The target is the zinc-finger domain of a CDGSH type-containing protein from Actinomycetes. Its binding site consists mostly of loops, with a few strand residues and a short helix.

Target sequence: MTSIITPYEDGPLIVRGDFELRTPEGEPIDAARDTIALCRCGRSADKPFCDGTHKTFRFKAGTGRDHPPARPGDPQDA

Starting antibody Fv: VH: QVQLVQSGAEVKKPGASVKVSCKAFGYTTTYIRTHWVRQAPGQGLEWVGWIRLYNGETNYAQKFQGRVTMTRDTSISTAYMELSRLRSDDTAVYYCARRDNGPELTLIWGQGTMVTVSS VL: DIQMTQSPSSVSASVGDRVTIACRASESIDSYLNWYQQRPGKAPQLLIYAADDLQSGVPSRFSGSGSGTDFTLTINSLQPEDFATYYCQQWNSDSWTFGGGTKLEIK

In silico complex, binder last:
Amino acid sequence: MTSIITPYEDGPLIVRGDFELRTPEGEPIDAARDTIALCRCGRSADKPFCDGTHKTFRFKAGTGRDHPPARPGDPQDA
Amino acid sequence: QVQLVQSGAEVKKPGASVKVSCKAFGYTTTYIRTHWVRQAPGQGLEWVGWIRLYNGETNYAQKFQGRVTMTRDTSISTAYMELSRLRSDDTAVYYCARRDNGPELTLIWGQGTMVTVSS
Amino acid sequence: DIQMTQSPSSVSASVGDRVTIACRASESIDSYLNWYQQRPGKAPQLLIYAADDLQSGVPSRFSGSGSGTDFTLTINSLQPEDFATYYCQQWNSDSWTFGGGTKLEIK
């Protein structure tokens, strides 16, 4: 069983599948379900879980598609 | 599914205290705050405060400071709200509410607990 | 404390009408504004979150707008099930404050 982490545009990290959530000291954090939203914006009142605060101040963050692919003919093979 | 199940209706005399419980079933993380909101008959919604079950941290509306105490029992995923020195204008339905930790960020409400304060 | 002023306190309308409900905060709350629908005898239900984001399952005839201090809930083409009481609510200050409510009645 794999774990999938999807960065939502301007929003949380969505974690799906089989995972454990722990403090830096290794203590379990009860996620209680197999699909959760983790705070990325840093302002949730219920960290580590998203509470939707990212939308209230129009937080900006990409999905990993923020880096356009190389255009045909661009030098990349040195 | 996440459900919040509250304790049954209470009838109290002025000067007494009432303690309402709110038990979470399903997705039961203690990191997400549980809010309490009341509604007097025919009136609007009034926030009472919140508790974080994980560590017992609370925040009370100023109107209720000194009369409300929120506690919890994490072993049974239950929040409690106790209101002391009751008066007739404390007659209301008391709701608990908390956010789901899933991607839709659903807000879950308990069924409400009617507290009637009368002599 | 942040005060929430909601208007009108009641409105009479017919099925198919468009209704707007206003909510004003006493200080800027950015977009920390929710809208709730409450039917008689039931707990409130979240309709719109963060000023303009519809909750899953809410019909598209509901919309929200605004930021800062002035917010609007709009219901296009009213349906029989939309006759209820509507509340705005701020959550900017780590506390909640509700508006006084707007009762939407069938004409």

Every structure and effect described here comes from computer prediction of the interface, not from measurement. Binder residues are marked heavy or light and numbered sequentially along each chain, not by an antibody scheme. Each round is compared with the parent sequence, the best design so far.

## Round 1

Problem: True or false: with heavy Tyr27Glu, Tyr31Asn and Gly102Trp, predicted binding falls below the parent sequence's.

Solution: True, far below. In the parent, heavy Tyr27 lies against target Ala32 and Arg33, heavy Tyr31 covers target Ile29, Pro48 and Phe49, and heavy Gly102 only grazes the surface. Asparagine may cover that hydrophobic patch poorly, but the variant cannot be placed reliably, so its contacts are unknown.

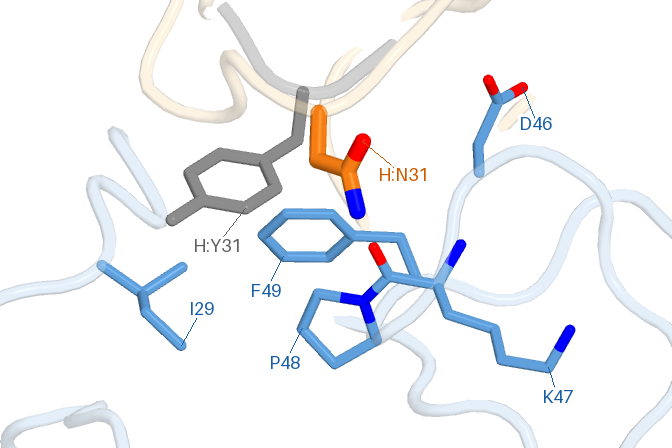
Heavy Tyr31Asn overlaid on the parent's pose near target Ile29, Pro48 and Phe49, with the old side chain gray, the new orange and target residues blue. In every panel, a dashed line is a polar contact in that particular model; a bond that most other predictions lack is treated as absent in the text.

## Round 2

Problem: Rate heavy Thr29Ser with Gly102Tyr: helps, hurts or neutral?

Solution: It hurts predicted binding. Heavy Thr29 hydrogen-bonds to the backbone of target Asp30 and touches Phe49. Serine keeps the hydroxyl, whereas tyrosine at heavy 102 adds bulk and restricts the loop. With no dependable model of the complex, the cause stays open.

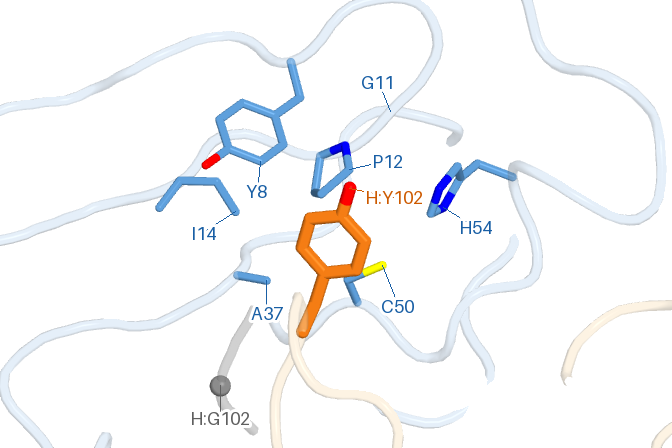
Heavy Gly102Tyr overlaid on the parent's pose near target Pro12, Ala37, Cys50 and His54.

## Round 3

Problem: How is binding affected by heavy Gly102Glu with light Gln55Ala and Trp91Gln?

Solution: Very negatively, in the prediction, and no clear binding geometry emerges. Light Trp91 rests on target Thr53 and Thr56 in the parent, while light Gln55 makes no lasting contact. Losing the broad ring could be costly, as could putting a charge at heavy 102.

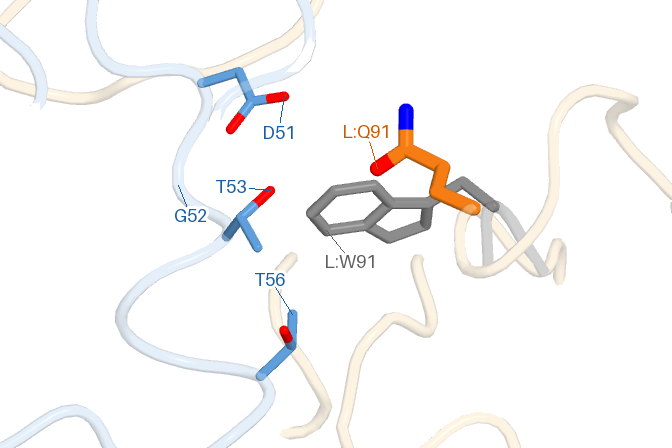
Light Trp91Gln overlaid on the parent's pose near target Thr53 and Thr56.

## Round 4

Problem: Would ordering heavy Tyr27Pro and Gly102Tyr with light Ser93Leu give a better binder?

Solution: No, a roughly equivalent one is expected, so the parent stays. Heavy Pro27 keeps contact with target Arg33 and adds a backbone hydrogen bond, heavy Tyr102 meets target Ala37, and light 93 remains unengaged. Heavy Thr29 and Thr30 gain hydrogen bonds to target Asp30, but heavy Asn101 loses its bonds to target Ala31 and Ala37. The changes may cancel.

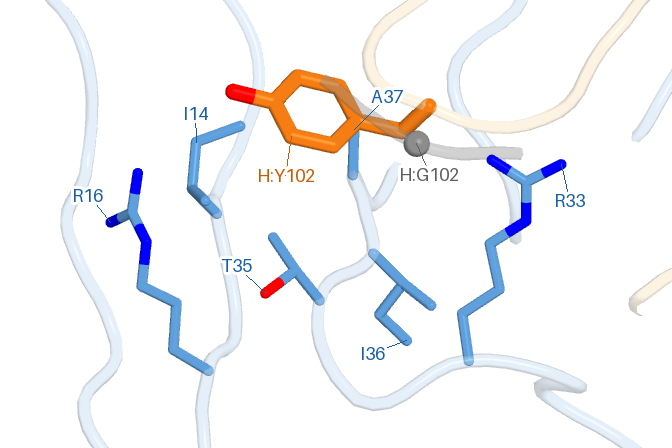
Heavy Gly102Tyr near target Thr35, Ile36 and Ala37.

## Round 5

Problem: How do heavy Arg33His and Pro103Leu with light Tyr32Thr change affinity?

Solution: They probably leave it unchanged, by prediction, and are not kept. Heavy Arg33 and Arg52 both lose salt bridges to target Asp46, though heavy His33 bonds to the backbone of target Ala45. Heavy Leu103 trades target Ile14 for Ile36 and Ala37. Light Thr32 still touches target Thr56 but loses the hydrogen bond and the Thr53 contact. New contacts perhaps offset these losses.

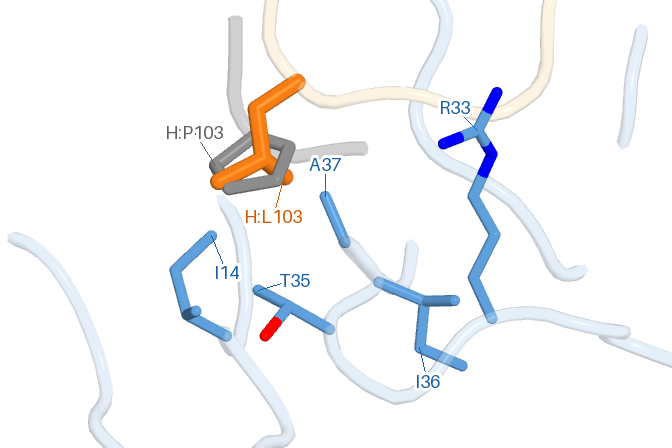
Heavy Pro103Leu near target Ile14, Thr35, Ile36 and Ala37.

## Round 6

Problem: What verdict would you give heavy Thr29Ser, Arg99Leu and Asn101Tyr?

Solution: Unfavourable; computed binding drops sharply. In the parent, heavy Arg99 lies against target Asp51, and heavy Asn101 bonds to the target backbone at Ala31 and Ala37. Leucine removes a positive charge beside an acid, a plausible cost, but the new contacts are uncertain and no swap is isolated.

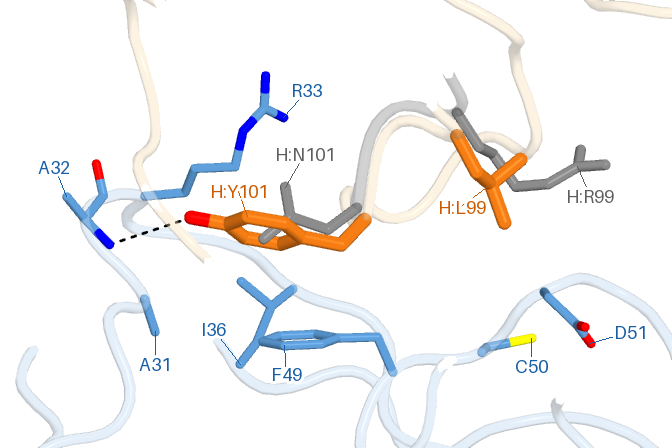
Heavy Asn101Tyr and Arg99Leu near target Ala31, Phe49 and Asp51.

## Round 7

Problem: True or false: with heavy Arg52Lys and Leu105Phe plus light Tyr32Phe, the antibody is predicted to bind less well.

Solution: True, much less well, and its placement is unresolved. Lysine may not reproduce the way heavy Arg52 engages both target Asp46 and the Ala45 backbone. Phenylalanine could crowd target Cys50 where heavy Leu105 sits, and at light 32 it lacks a hydroxyl to bond with target Thr56.

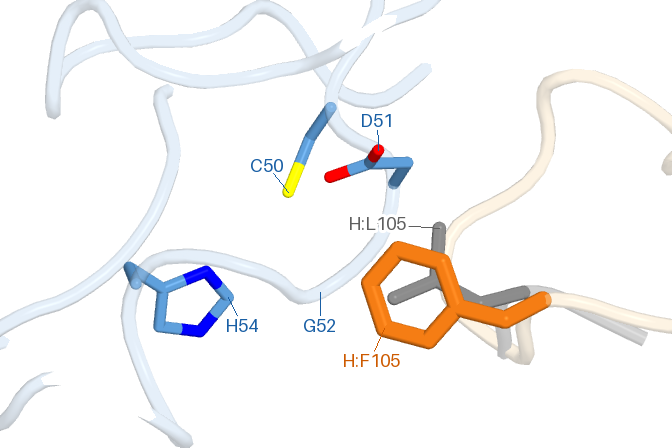
Heavy Leu105Phe near target Cys50, Asp51 and His54.

## Round 8

Problem: Do heavy Tyr27Pro, Asn101Tyr and Gly102Tyr together help, hurt or do neither?

Solution: They help predicted binding, and this becomes the parent sequence. Heavy Tyr101 keeps asparagine's bond to target Ala31 and its contacts with Arg33 and Phe49, losing the Ala37 bond but reaching Ile36. Heavy Tyr102 settles against target Pro12, Ala37, Cys50 and His54, where glycine offers little. Heavy Pro27 again bonds through the backbone to target Arg33, and heavy Thr29 and Thr30 gain bonds to target Asp30.

Round 4 shares two of these swaps without a gain, suggesting that heavy Tyr101 helps seat its neighbour, although that variant also differs at light 93.

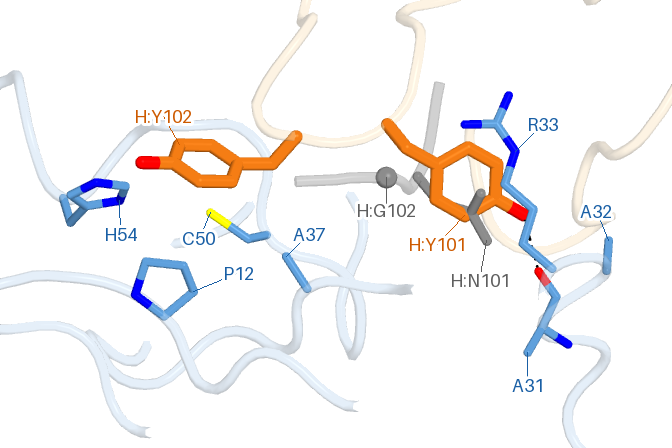
Heavy Asn101Tyr and Gly102Tyr near target Pro12, Ala31, Arg33, Ala37 and His54.

## Round 9

Problem: How does binding respond to heavy Tyr31Val, Arg52Val and Tyr101Asp?

Solution: Very negatively, as modelled, with no trustworthy bound arrangement. Valine offers less surface than heavy Tyr31 to target Ile29, Pro48 and Phe49, and cannot replace the salt bridge from heavy Arg52 to target Asp46. Aspartate at heavy 101 would put charge beside target Ile36 and Phe49. Any of these could contribute.

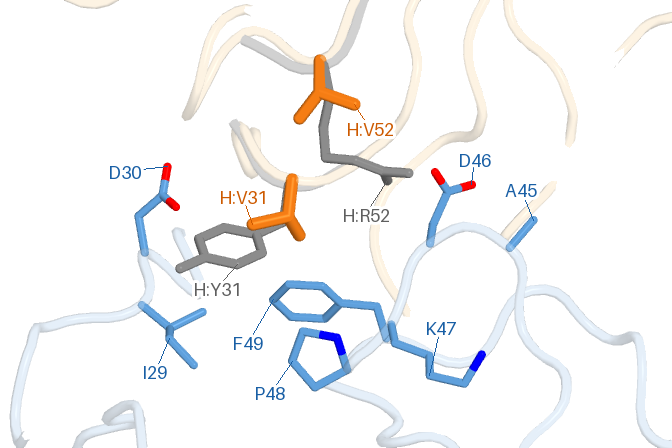
Heavy Tyr31Val and Arg52Val overlaid on the parent's pose near target Ile29, Asp46 and Phe49.

## Round 10

Problem: Would ordering heavy Thr29Leu and Tyr31Met with light Asp30Ser improve on the parent sequence?

Solution: No, a far worse binder is predicted, in an uncertain position. Leucine lacks the hydroxyl of heavy Thr29, which hydrogen-bonds with target Asp30, and methionine replaces the flat ring of heavy Tyr31 with a flexible chain. Light Asp30 only brushes target Thr56, so the heavy swaps seem likelier causes.

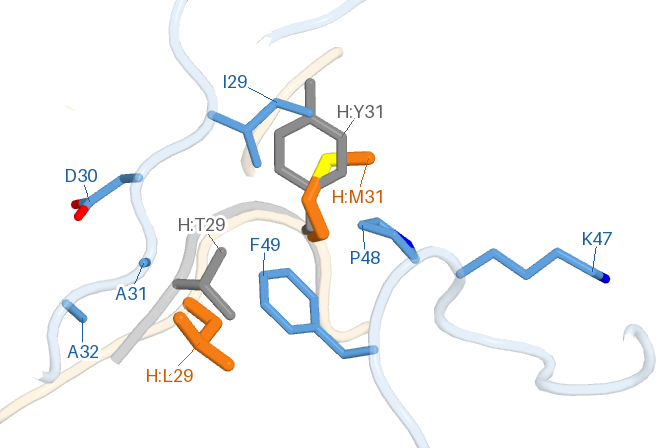
Heavy Tyr31Met and Thr29Leu near target Ile29, Asp30 and Phe49.

## Round 11

Problem: How do heavy Thr28Phe and Thr29Ser change affinity?

Solution: They probably raise it, according to the prediction, and both are carried forward. Heavy Ser29 retains threonine's hydrogen bonds to target Asp30 and its contact with Phe49. Heavy Phe28, like the residue it replaces, just skims target Asp30 and Ala32. These contacts do not explain the gain.

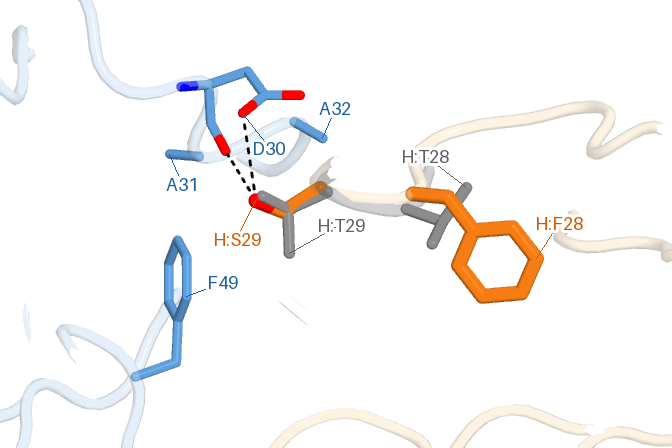
Heavy Thr29Ser and Thr28Phe near target Asp30, Ala32 and Phe49.

## Round 12

Problem: What is your verdict on heavy Phe28Trp, Tyr101Glu and Leu105Arg?

Solution: Unfavourable; predicted binding goes far down. Heavy Phe28 is peripheral, while heavy Leu105 now contacts target Asp51. Arginine might seem suited to that acid, but no reliable structure supports a pairing. Replacing the ring of heavy Tyr101 with a charge near target Ile36 and Phe49 is a plausible cause, echoing round 9.

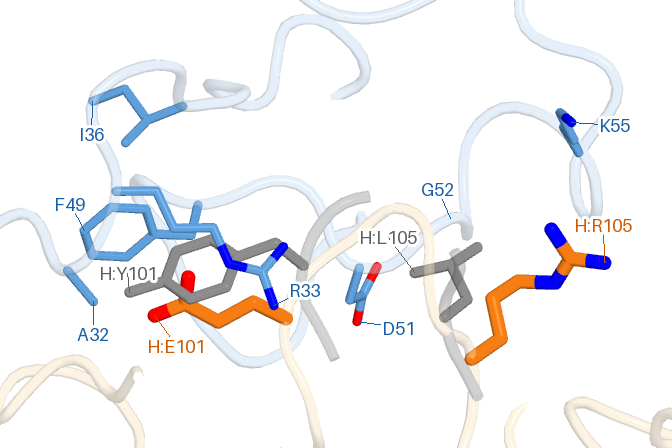
Heavy Tyr101Glu and Leu105Arg near target Ile36, Phe49 and Asp51.

## Round 13

Problem: True or false: heavy Arg33Tyr and Tyr102Gln with light Trp91Ser weaken modelled binding.

Solution: True, greatly, and the new contacts cannot be assigned. The swaps remove the salt bridge from heavy Arg33 to target Asp46, the heavy Tyr102 ring from the target's Pro12 and His54 patch, and the light Trp91 ring from target Thr53 and Thr56. Their separate costs are unknown.

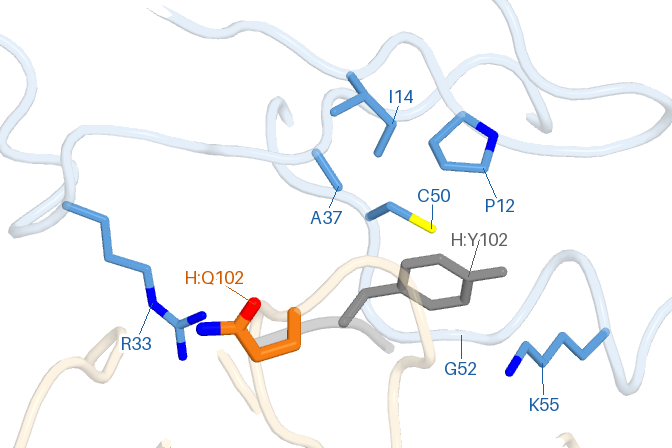
Heavy Tyr102Gln near target Pro12, Ile14, Ala37 and Cys50.

## Round 14

Problem: Rate heavy Pro27Tyr, Phe28Ala and Tyr101Asn: helpful, harmful or neutral?

Solution: Very harmful to predicted binding, leaving no convincing complex. Heavy Pro27, against target Ala32 and Arg33, and heavy Tyr101, against target Arg33, Ile36 and Phe49, revert to their starting residues, while peripheral heavy 28 shrinks. As in round 2, heavy Tyr102 lacks both partners, which suggests that it depends on its surroundings.

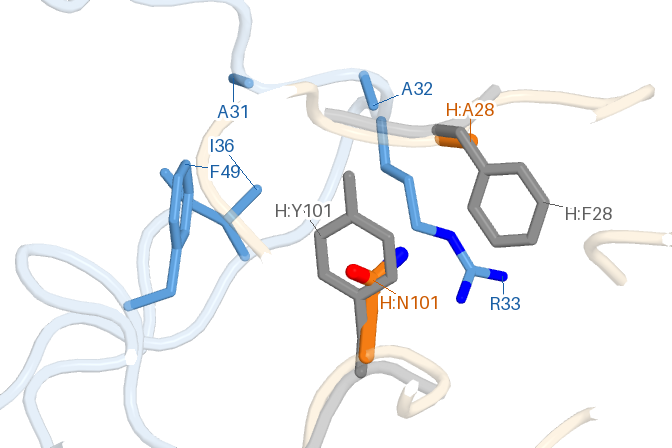
Heavy Tyr101Asn and Phe28Ala near target Ala32, Arg33, Ile36 and Phe49.

## Round 15

Problem: How is binding affected by heavy Asp100Glu and Glu104Asp with light Asp94Asn?

Solution: Positively, in the prediction, and all three are kept. Heavy Glu100 preserves the salt bridge to target Arg33 with a longer side chain, and heavy 104 still has no persistent contact. Light Asn94 now grazes target Ala45, and light Ala50 gains contact with target Lys55. Better reach or reduced negative charge may help, but these small changes leave the cause unclear.

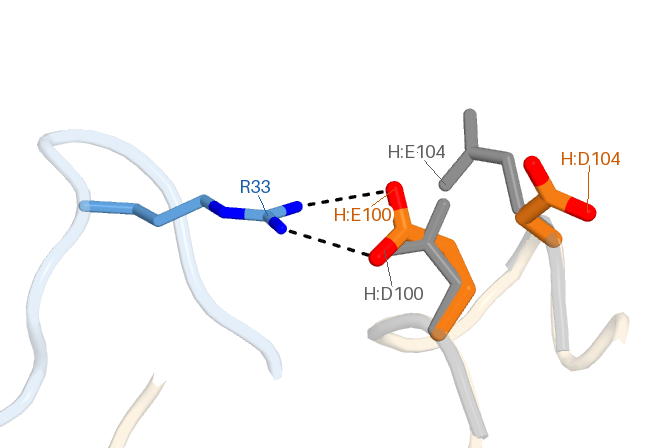
Heavy Asp100Glu and Glu104Asp with target Arg33.

## The resulting design

The round 15 design is the best overall, with far better predicted binding than the start and a moderately confident interface. It carries heavy Tyr27Pro, Thr28Phe, Thr29Ser, Asp100Glu, Asn101Tyr, Gly102Tyr and Glu104Asp, plus light Asp94Asn.

Final sequence: VH: QVQLVQSGAEVKKPGASVKVSCKAFGPFSTYIRTHWVRQAPGQGLEWVGWIRLYNGETNYAQKFQGRVTMTRDTSISTAYMELSRLRSDDTAVYYCARREYYPDLTLIWGQGTMVTVSS VL: DIQMTQSPSSVSASVGDRVTIACRASESIDSYLNWYQQRPGKAPQLLIYAADDLQSGVPSRFSGSGSGTDFTLTINSLQPEDFATYYCQQWNSNSWTFGGGTKLEIK

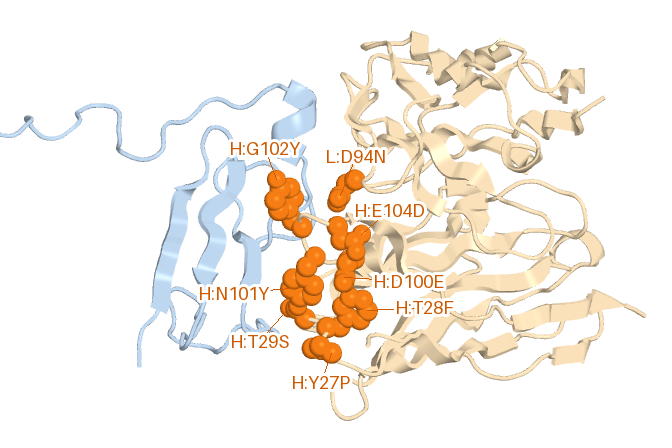
The final complex, with the target pale blue, the binder pale orange and side chains that differ from the start as orange spheres.

The predictions favour aromatic rings on the target's nonpolar patches: heavy Tyr31 and Tyr101 around target Phe49, and heavy Tyr102 against target Pro12, Ala37, Cys50 and His54. The adjacent tyrosines do best together, alongside heavy Pro27. Light Tyr32 and Trp91 cover target Thr53 and Thr56.

Among polar contacts, they favour a small hydroxyl side chain at heavy 29 for target Asp30 and an acid at heavy 100 for target Arg33. Heavy Arg33 and Arg52 pair with target Asp46, although histidine at heavy 33 is tolerated in one combination.

Because the swaps come in groups, the warnings are inferences. The predictions argue against acids at heavy 101, glutamate or glutamine at heavy 102, replacing heavy Arg52, and removing the rings at heavy 31 or light 91.